Engineer: The target is the Streptococcus toxin to DNA-damage-inducible protein J: MESKIYEIRYSSQVAQTLLEIRDYIFEISKSENIADKNIEKIIKGIEVLKLFPEAGFNADKKFGKKIDEKRSIRGITLKKNYIALYDIDDKNFVVNIRYLLATKSDYMKLFK

The starting binder is a nanobody: QVQLVETGGGLVQPGGSLRLSCTASGFTFSSYDMNWVRQAPGKGLEWLSGIDYDGDAAYYADSVKGRFTISRDNAKNTLYLQMNSLQPDDTAVYFCARLDLSGTSPVKQYWGQGTQVTVSS

How does it sit, numbering each chain sequentially rather than by an antibody scheme?

Analyst: The structures and binding effects here all come from prediction, not measurement. In the binder's CDR2, Asp52, Asp54 and Asp56 form salt bridges with target Lys41. Asp56 also reaches target Lys79, while CDR1's Asp33 pairs with target Lys44. In CDR3, Leu99, Leu101, Val107 and Gln109 gather around Leu51 on a target helix. The framework joins in, with Trp47 resting against target Val48, Phe52 and Ala55.

Engineer: Taking that as the parent, what is the expected affinity change for Asp33 to Glu with Asp56 to Tyr?

Analyst: A large decrease. The candidate has no reliable placement on the target, so its contacts are unknown. Glu33 keeps its charge on a longer side chain, while Tyr56 gives up the charge that pairs with target Lys41 and Lys79. Either could be responsible.

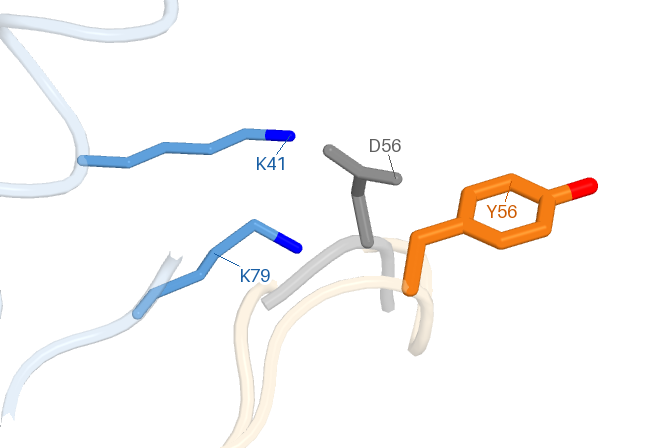
Binder Asp56 to Tyr near target Lys41 and Lys79, with the old side chain gray, the new one orange and target residues blue. Only one of the repeated predictions is pictured each time, with dashes for its possible hydrogen bonds; the text counts only contacts that most of the models share.

Engineer: Should Asp33 to Glu with Leu101 to Val be avoided?

Analyst: Yes, predicted binding drops sharply, and the docking is uncertain. The parent's Leu101 lies against target Glu47 and Leu51, with a backbone hydrogen bond to target Lys50. A shorter valine may fit poorly there, but Glu33 is present again, so the cause stays open.

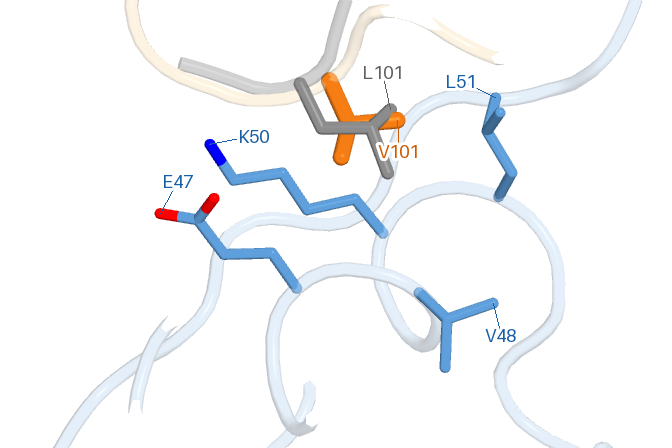
Binder Leu101 to Val near target Glu47, Val48, Lys50 and Leu51.

Engineer: Tighter or looser binding after Gln109 to Leu?

Analyst: Much looser in the model, with no dependable bound arrangement. Leucine looks like a natural partner for target Leu51, which the parent's glutamine touches, so the result suggests that this position needs more than a greasy contact.

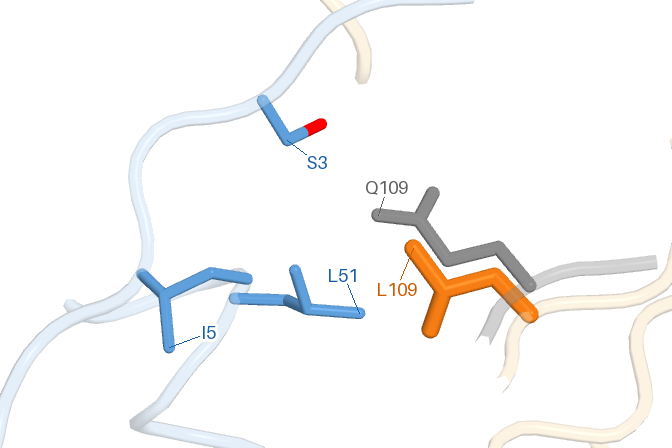
Binder Gln109 to Leu beside target Ser3, Ile5 and Leu51.

Engineer: What is the expected affinity change for Asp56 to Trp?

Analyst: A steep decrease, and no trustworthy complex emerges. A bulky neutral ring cannot replace the salt bridges to target Lys41 and Lys79. Because this substitution comes alone, it points to a need for aspartate's charge, its small size, or both.

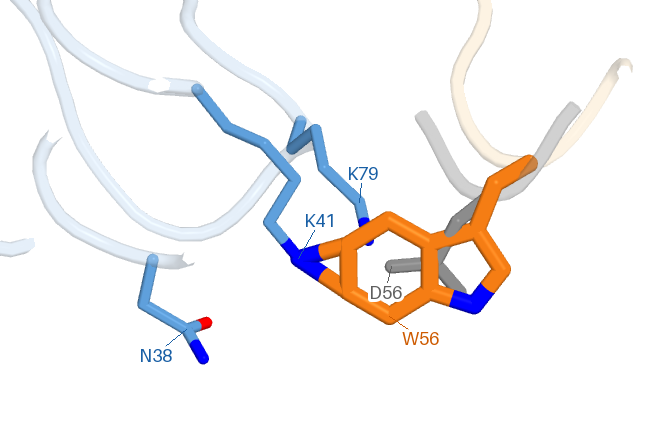
Binder Asp56 to Trp near target Asn38, Lys41 and Lys79.

Engineer: Should Tyr53 to Leu, in CDR2, be avoided?

Analyst: Not necessarily; it's predicted to be about neutral, and the parent stays. Either side chain only grazes target Lys44. Binder Asp56 loses its salt bridge to target Lys79, Ala57 parts from that lysine, and binder Ser102 loses its backbone hydrogen bond to target Lys50, all at little apparent cost.

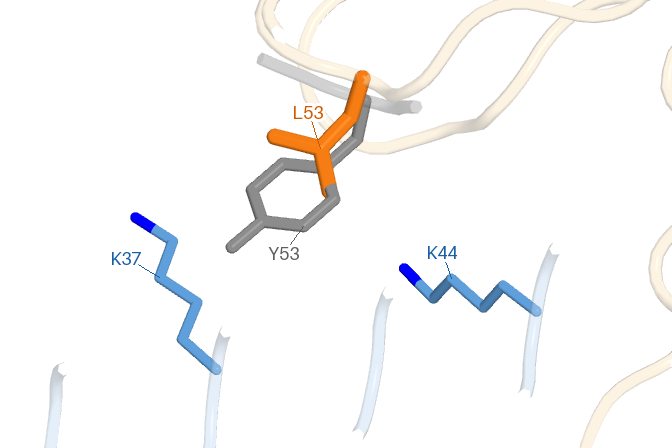
Binder Tyr53 to Leu with target Lys37 and Lys44.

Engineer: Tighter or looser after Ala57 to Gln in CDR2 with Ser102 to Tyr in CDR3?

Analyst: Neither, really, by prediction, so the pair isn't kept. Gln57 leans on target Lys79 as alanine does. Tyr102 trades the bond to target Lys50 for packing against target Glu40, Ile43 and Lys44, while binder Val107 leaves target Leu51. The gains and losses may cancel.

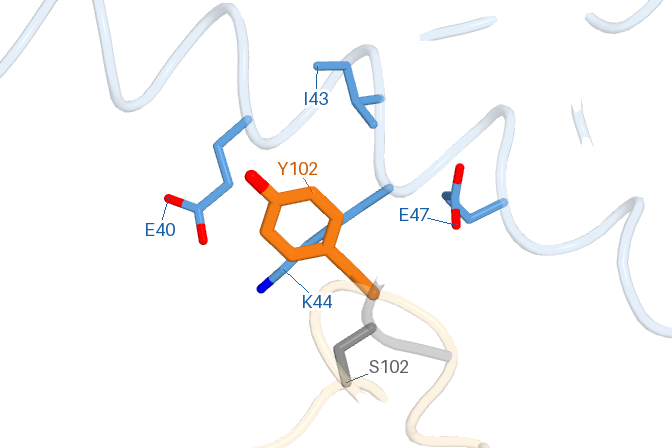
Binder Ser102 to Tyr near target Glu40, Ile43, Lys44 and Glu47.

Engineer: How is affinity expected to change for Gly103 to Ser with Gln109 to Asp, both in CDR3?

Analyst: It decreases, and the candidate's position on the target is unclear. The parent's Gly103 skims target Glu47 and Lys50. Serine might restrict the loop, or the shorter Asp109 might miss target Leu51, but this pair can't separate those ideas.

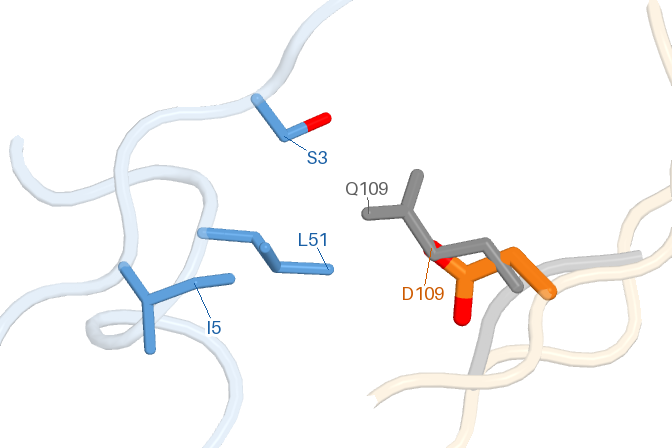
Binder Gln109 to Asp beside target Ser3, Ile5 and Leu51.

Engineer: Should Tyr53 to His with Gln109 to Glu be avoided?

Analyst: No, it boosts predicted binding, and this candidate becomes the parent. Glu109 keeps the contact with target Leu51 and adds a hydrogen bond to target Ser3. His53 still just brushes target Lys44, and binder Ser102 loses its bond to target Lys50. Glutamate offers glutamine's reach with a stronger hydrogen-bond acceptor, a plausible explanation, though neither substitution can take sole credit.

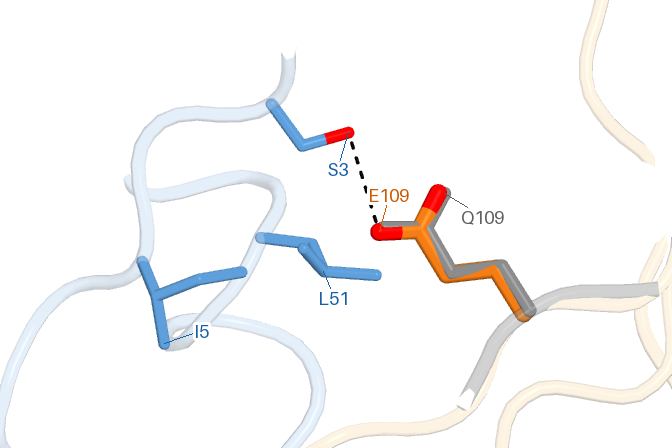
Binder Gln109 to Glu beside target Ser3, Ile5 and Leu51.

Engineer: Tighter or looser after His53 to Tyr with Glu109 to Tyr?

Analyst: Far looser, as computed. Tyr109 still meets target Leu51, but hydrogen-bonds to the backbone of target Met1 instead of to Ser3. The restored Tyr53 makes no lasting contact. The ring at 109 may suit this spot poorly, although losing His53 could also matter.

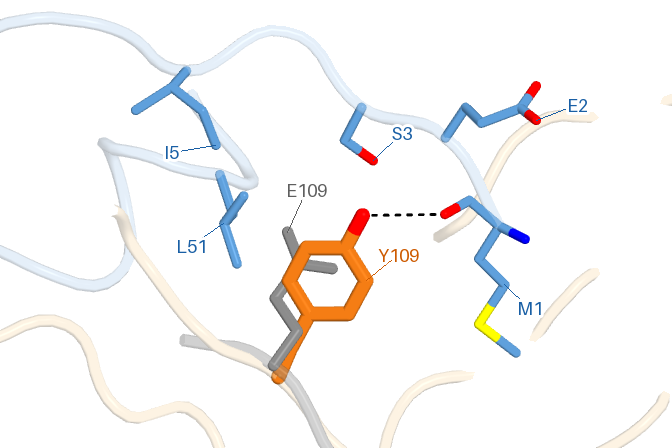
Binder Glu109 to Tyr near target Met1, Ser3, Ile5 and Leu51.

Engineer: What is the expected affinity change for Ala58 to Thr, in CDR2?

Analyst: An increase, so Thr58 joins the parent. Neither alanine nor threonine touches the target consistently, but neighboring binder Ala57 now settles against target Lys41. The effect is probably indirect, with the branched threonine perhaps steadying CDR2.

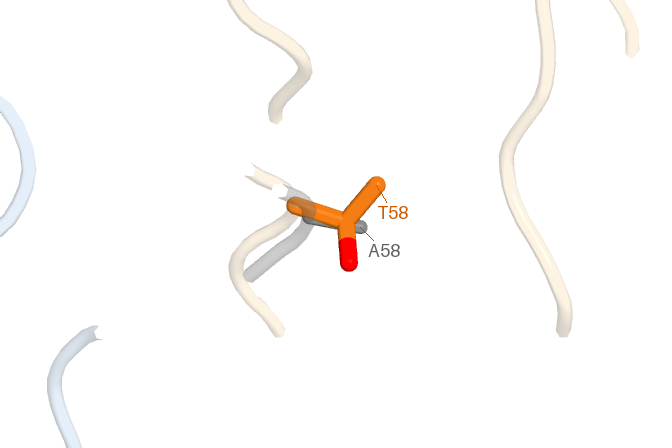
Binder Ala58 to Thr, with no target residue close enough to draw.

Engineer: Should Leu99 to Ile be avoided?

Analyst: Yes, modelled binding falls a long way. Ile99 holds target Leu51 and adds target Phe52, but binder Leu101 loses its backbone bond to target Lys50, and binder Glu109 comes off Leu51. Branching nearer the backbone may disturb the rest of CDR3.

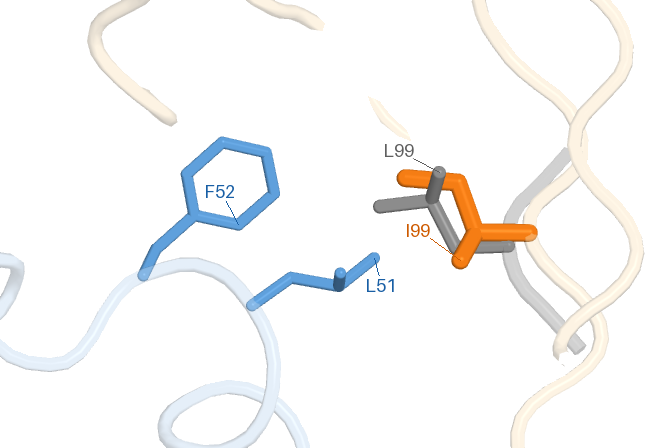
Binder Leu99 to Ile beside target Leu51 and Phe52.

Engineer: Tighter or looser after Ala57 to Gln by itself?

Analyst: Looser, the prediction says. Both residues sit against target Lys41 and Lys79, so the contacts don't explain it. Its earlier neutral showing involves a second substitution and a different parent.

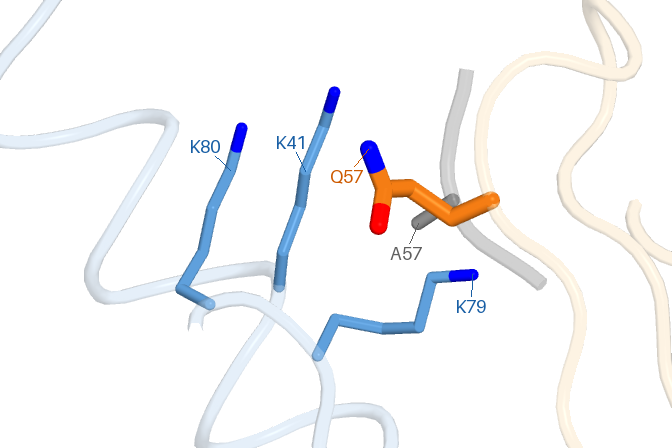
Binder Ala57 to Gln near target Lys41, Lys79 and Lys80.

Engineer: What affinity change is expected for Leu101 to Arg?

Analyst: A large decrease, with no convincing docked structure. Leucine's contact with target Glu47 and Leu51 seems hard to replace. Arginine could in principle pair with that glutamate, but it also brings a long, positive side chain close to target Lys44, Lys50 and a nonpolar patch.

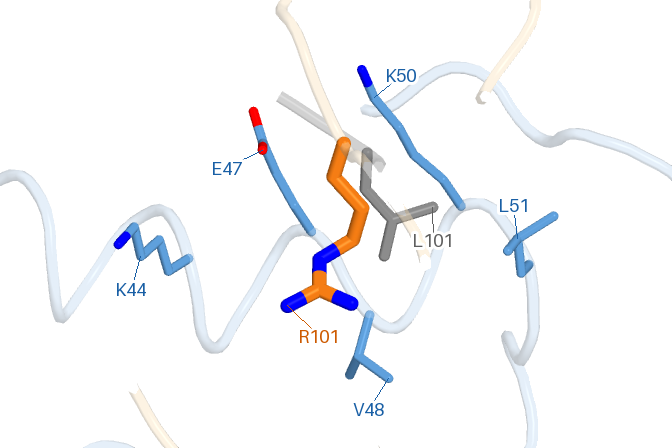
Binder Leu101 to Arg among target Lys44, Glu47, Val48, Lys50 and Leu51.

Engineer: Should Gly103 to Glu with Val107 to Leu be avoided?

Analyst: Yes, computed binding is much weaker. Glu103 only brushes target Lys50, without forming a salt bridge. Leu107 keeps valine's contact with target Ile5 but loses target Leu51. Poorer packing there or a stiffer loop could each contribute.

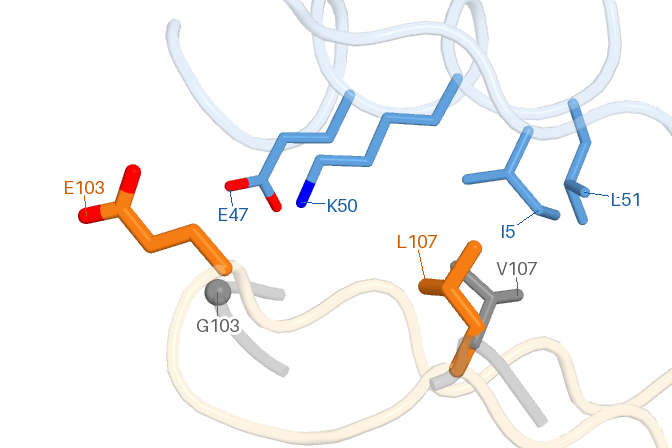
Binder Val107 to Leu and Gly103 to Glu with target Ile5, Glu47, Lys50 and Leu51.

Engineer: Tighter or looser after Ala57 to Val with Leu99 to Phe?

Analyst: Looser in the model. Val57 retains target Lys41 and Lys79, and Phe99 touches target Phe52 as well as Leu51, yet binder Asp33 loses its packing against target Lys44. Added bulk at either position may shift how the binder sits.

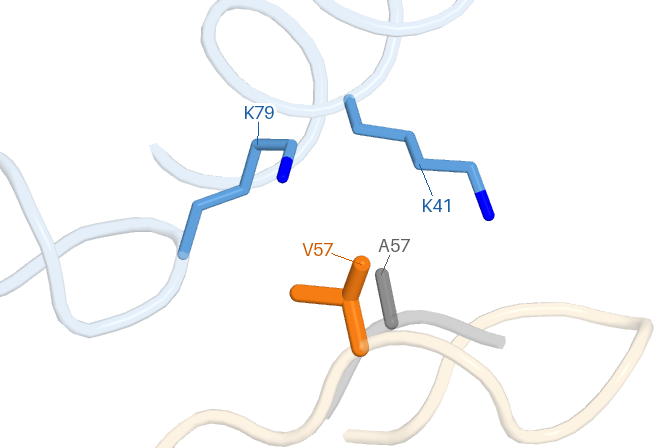
Binder Ala57 to Val beside target Lys41 and Lys79.

Engineer: What is the expected affinity change for Glu109 to Asp?

Analyst: A large decrease. Asp109 scarcely reaches target Ser3 and Leu51, and the hydrogen bond is gone. Binder Ala57 and Val107 lose target Lys79 and Leu51 respectively, while binder Leu99 and Leu101 gain target Phe52 and Val48. The charge is unchanged, so glutamate's extra length appears to matter.

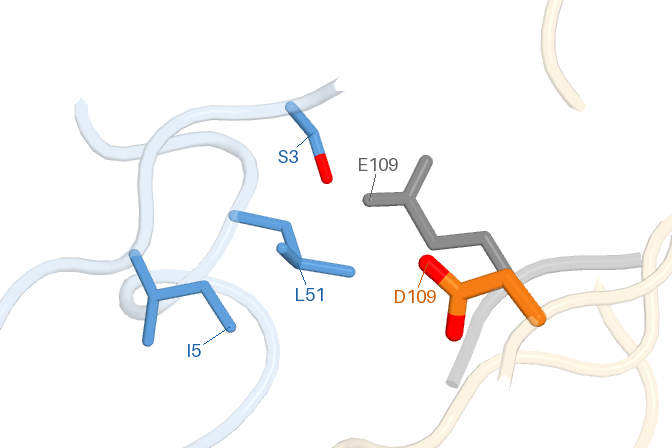
Binder Glu109 to Asp beside target Ser3, Ile5 and Leu51.

Engineer: Should Gly103 to Ile be avoided?

Analyst: Yes, predicted binding drops. Isoleucine makes only glancing contact with target Ile43, Glu47 and Lys50. Binder Ser102 regains its backbone bond to that lysine, but this may not repay the loss of glycine's flexibility.

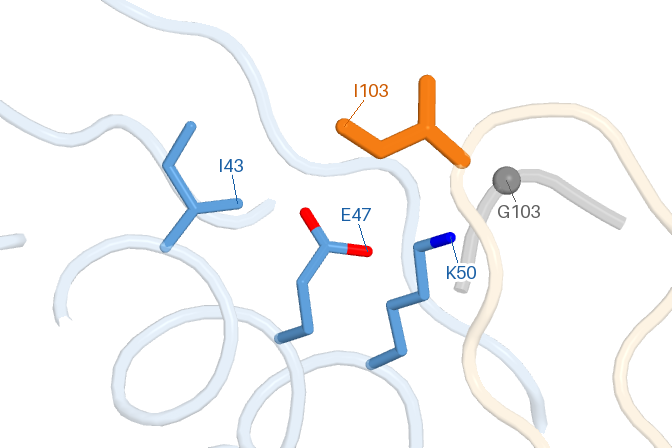
Binder Gly103 to Ile near target Ile43, Glu47 and Lys50.

Engineer: Tighter or looser after Gly103 to Met?

Analyst: Looser, as modelled. Methionine does lie against target Ile43, and binder Leu101 gains target Val48, while the backbone bond to target Lys50 passes from binder Leu101 to Ser102. The loop may be adjusting unfavorably to make room for a side chain.

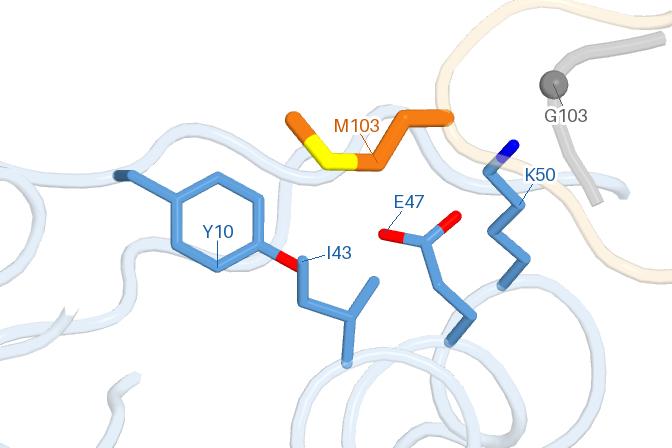
Binder Gly103 to Met near target Tyr10, Ile43, Glu47 and Lys50.

Engineer: Which design comes out best overall?

Analyst: The one carrying Tyr53 to His, Ala58 to Thr and Gln109 to Glu. It is predicted to bind far better than the start, with moderate confidence in its interface. Its sequence is: QVQLVETGGGLVQPGGSLRLSCTASGFTFSSYDMNWVRQAPGKGLEWLSGIDHDGDATYYADSVKGRFTISRDNAKNTLYLQMNSLQPDDTAVYFCARLDLSGTSPVKEYWGQGTQVTVSS

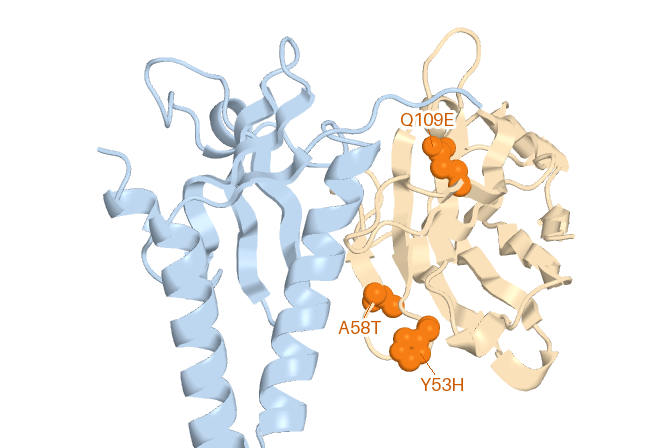
The final complex, with the target pale blue, the binder pale orange and the side chains that differ from the start as orange spheres.

Engineer: What does this target want from a binder?

Analyst: The predictions favor acidic side chains facing its lysines and closely fitted nonpolar ones around its Leu51. Binder Asp33, Asp52, Asp54 and Asp56 supply the charge, and Leu99, Leu101 and Val107 the packing. Binder position 109 does best with glutamate, which is long enough to reach target Ser3 and Leu51. Small residues suit binder positions 57 and 103, Thr58 seems to help indirectly, and His53's own share is unresolved. Binder Tyr59 and framework Val37, Leu45, Trp47, Asp62 and Lys65 also carry the interface, though no candidate varies them.

The predictions argue against aromatic rings at binder position 56, against replacing the leucines at 99 and 101, and against aspartate, leucine or tyrosine at 109. They also discourage adding bulk at 57 or 103, even where it brings a new contact.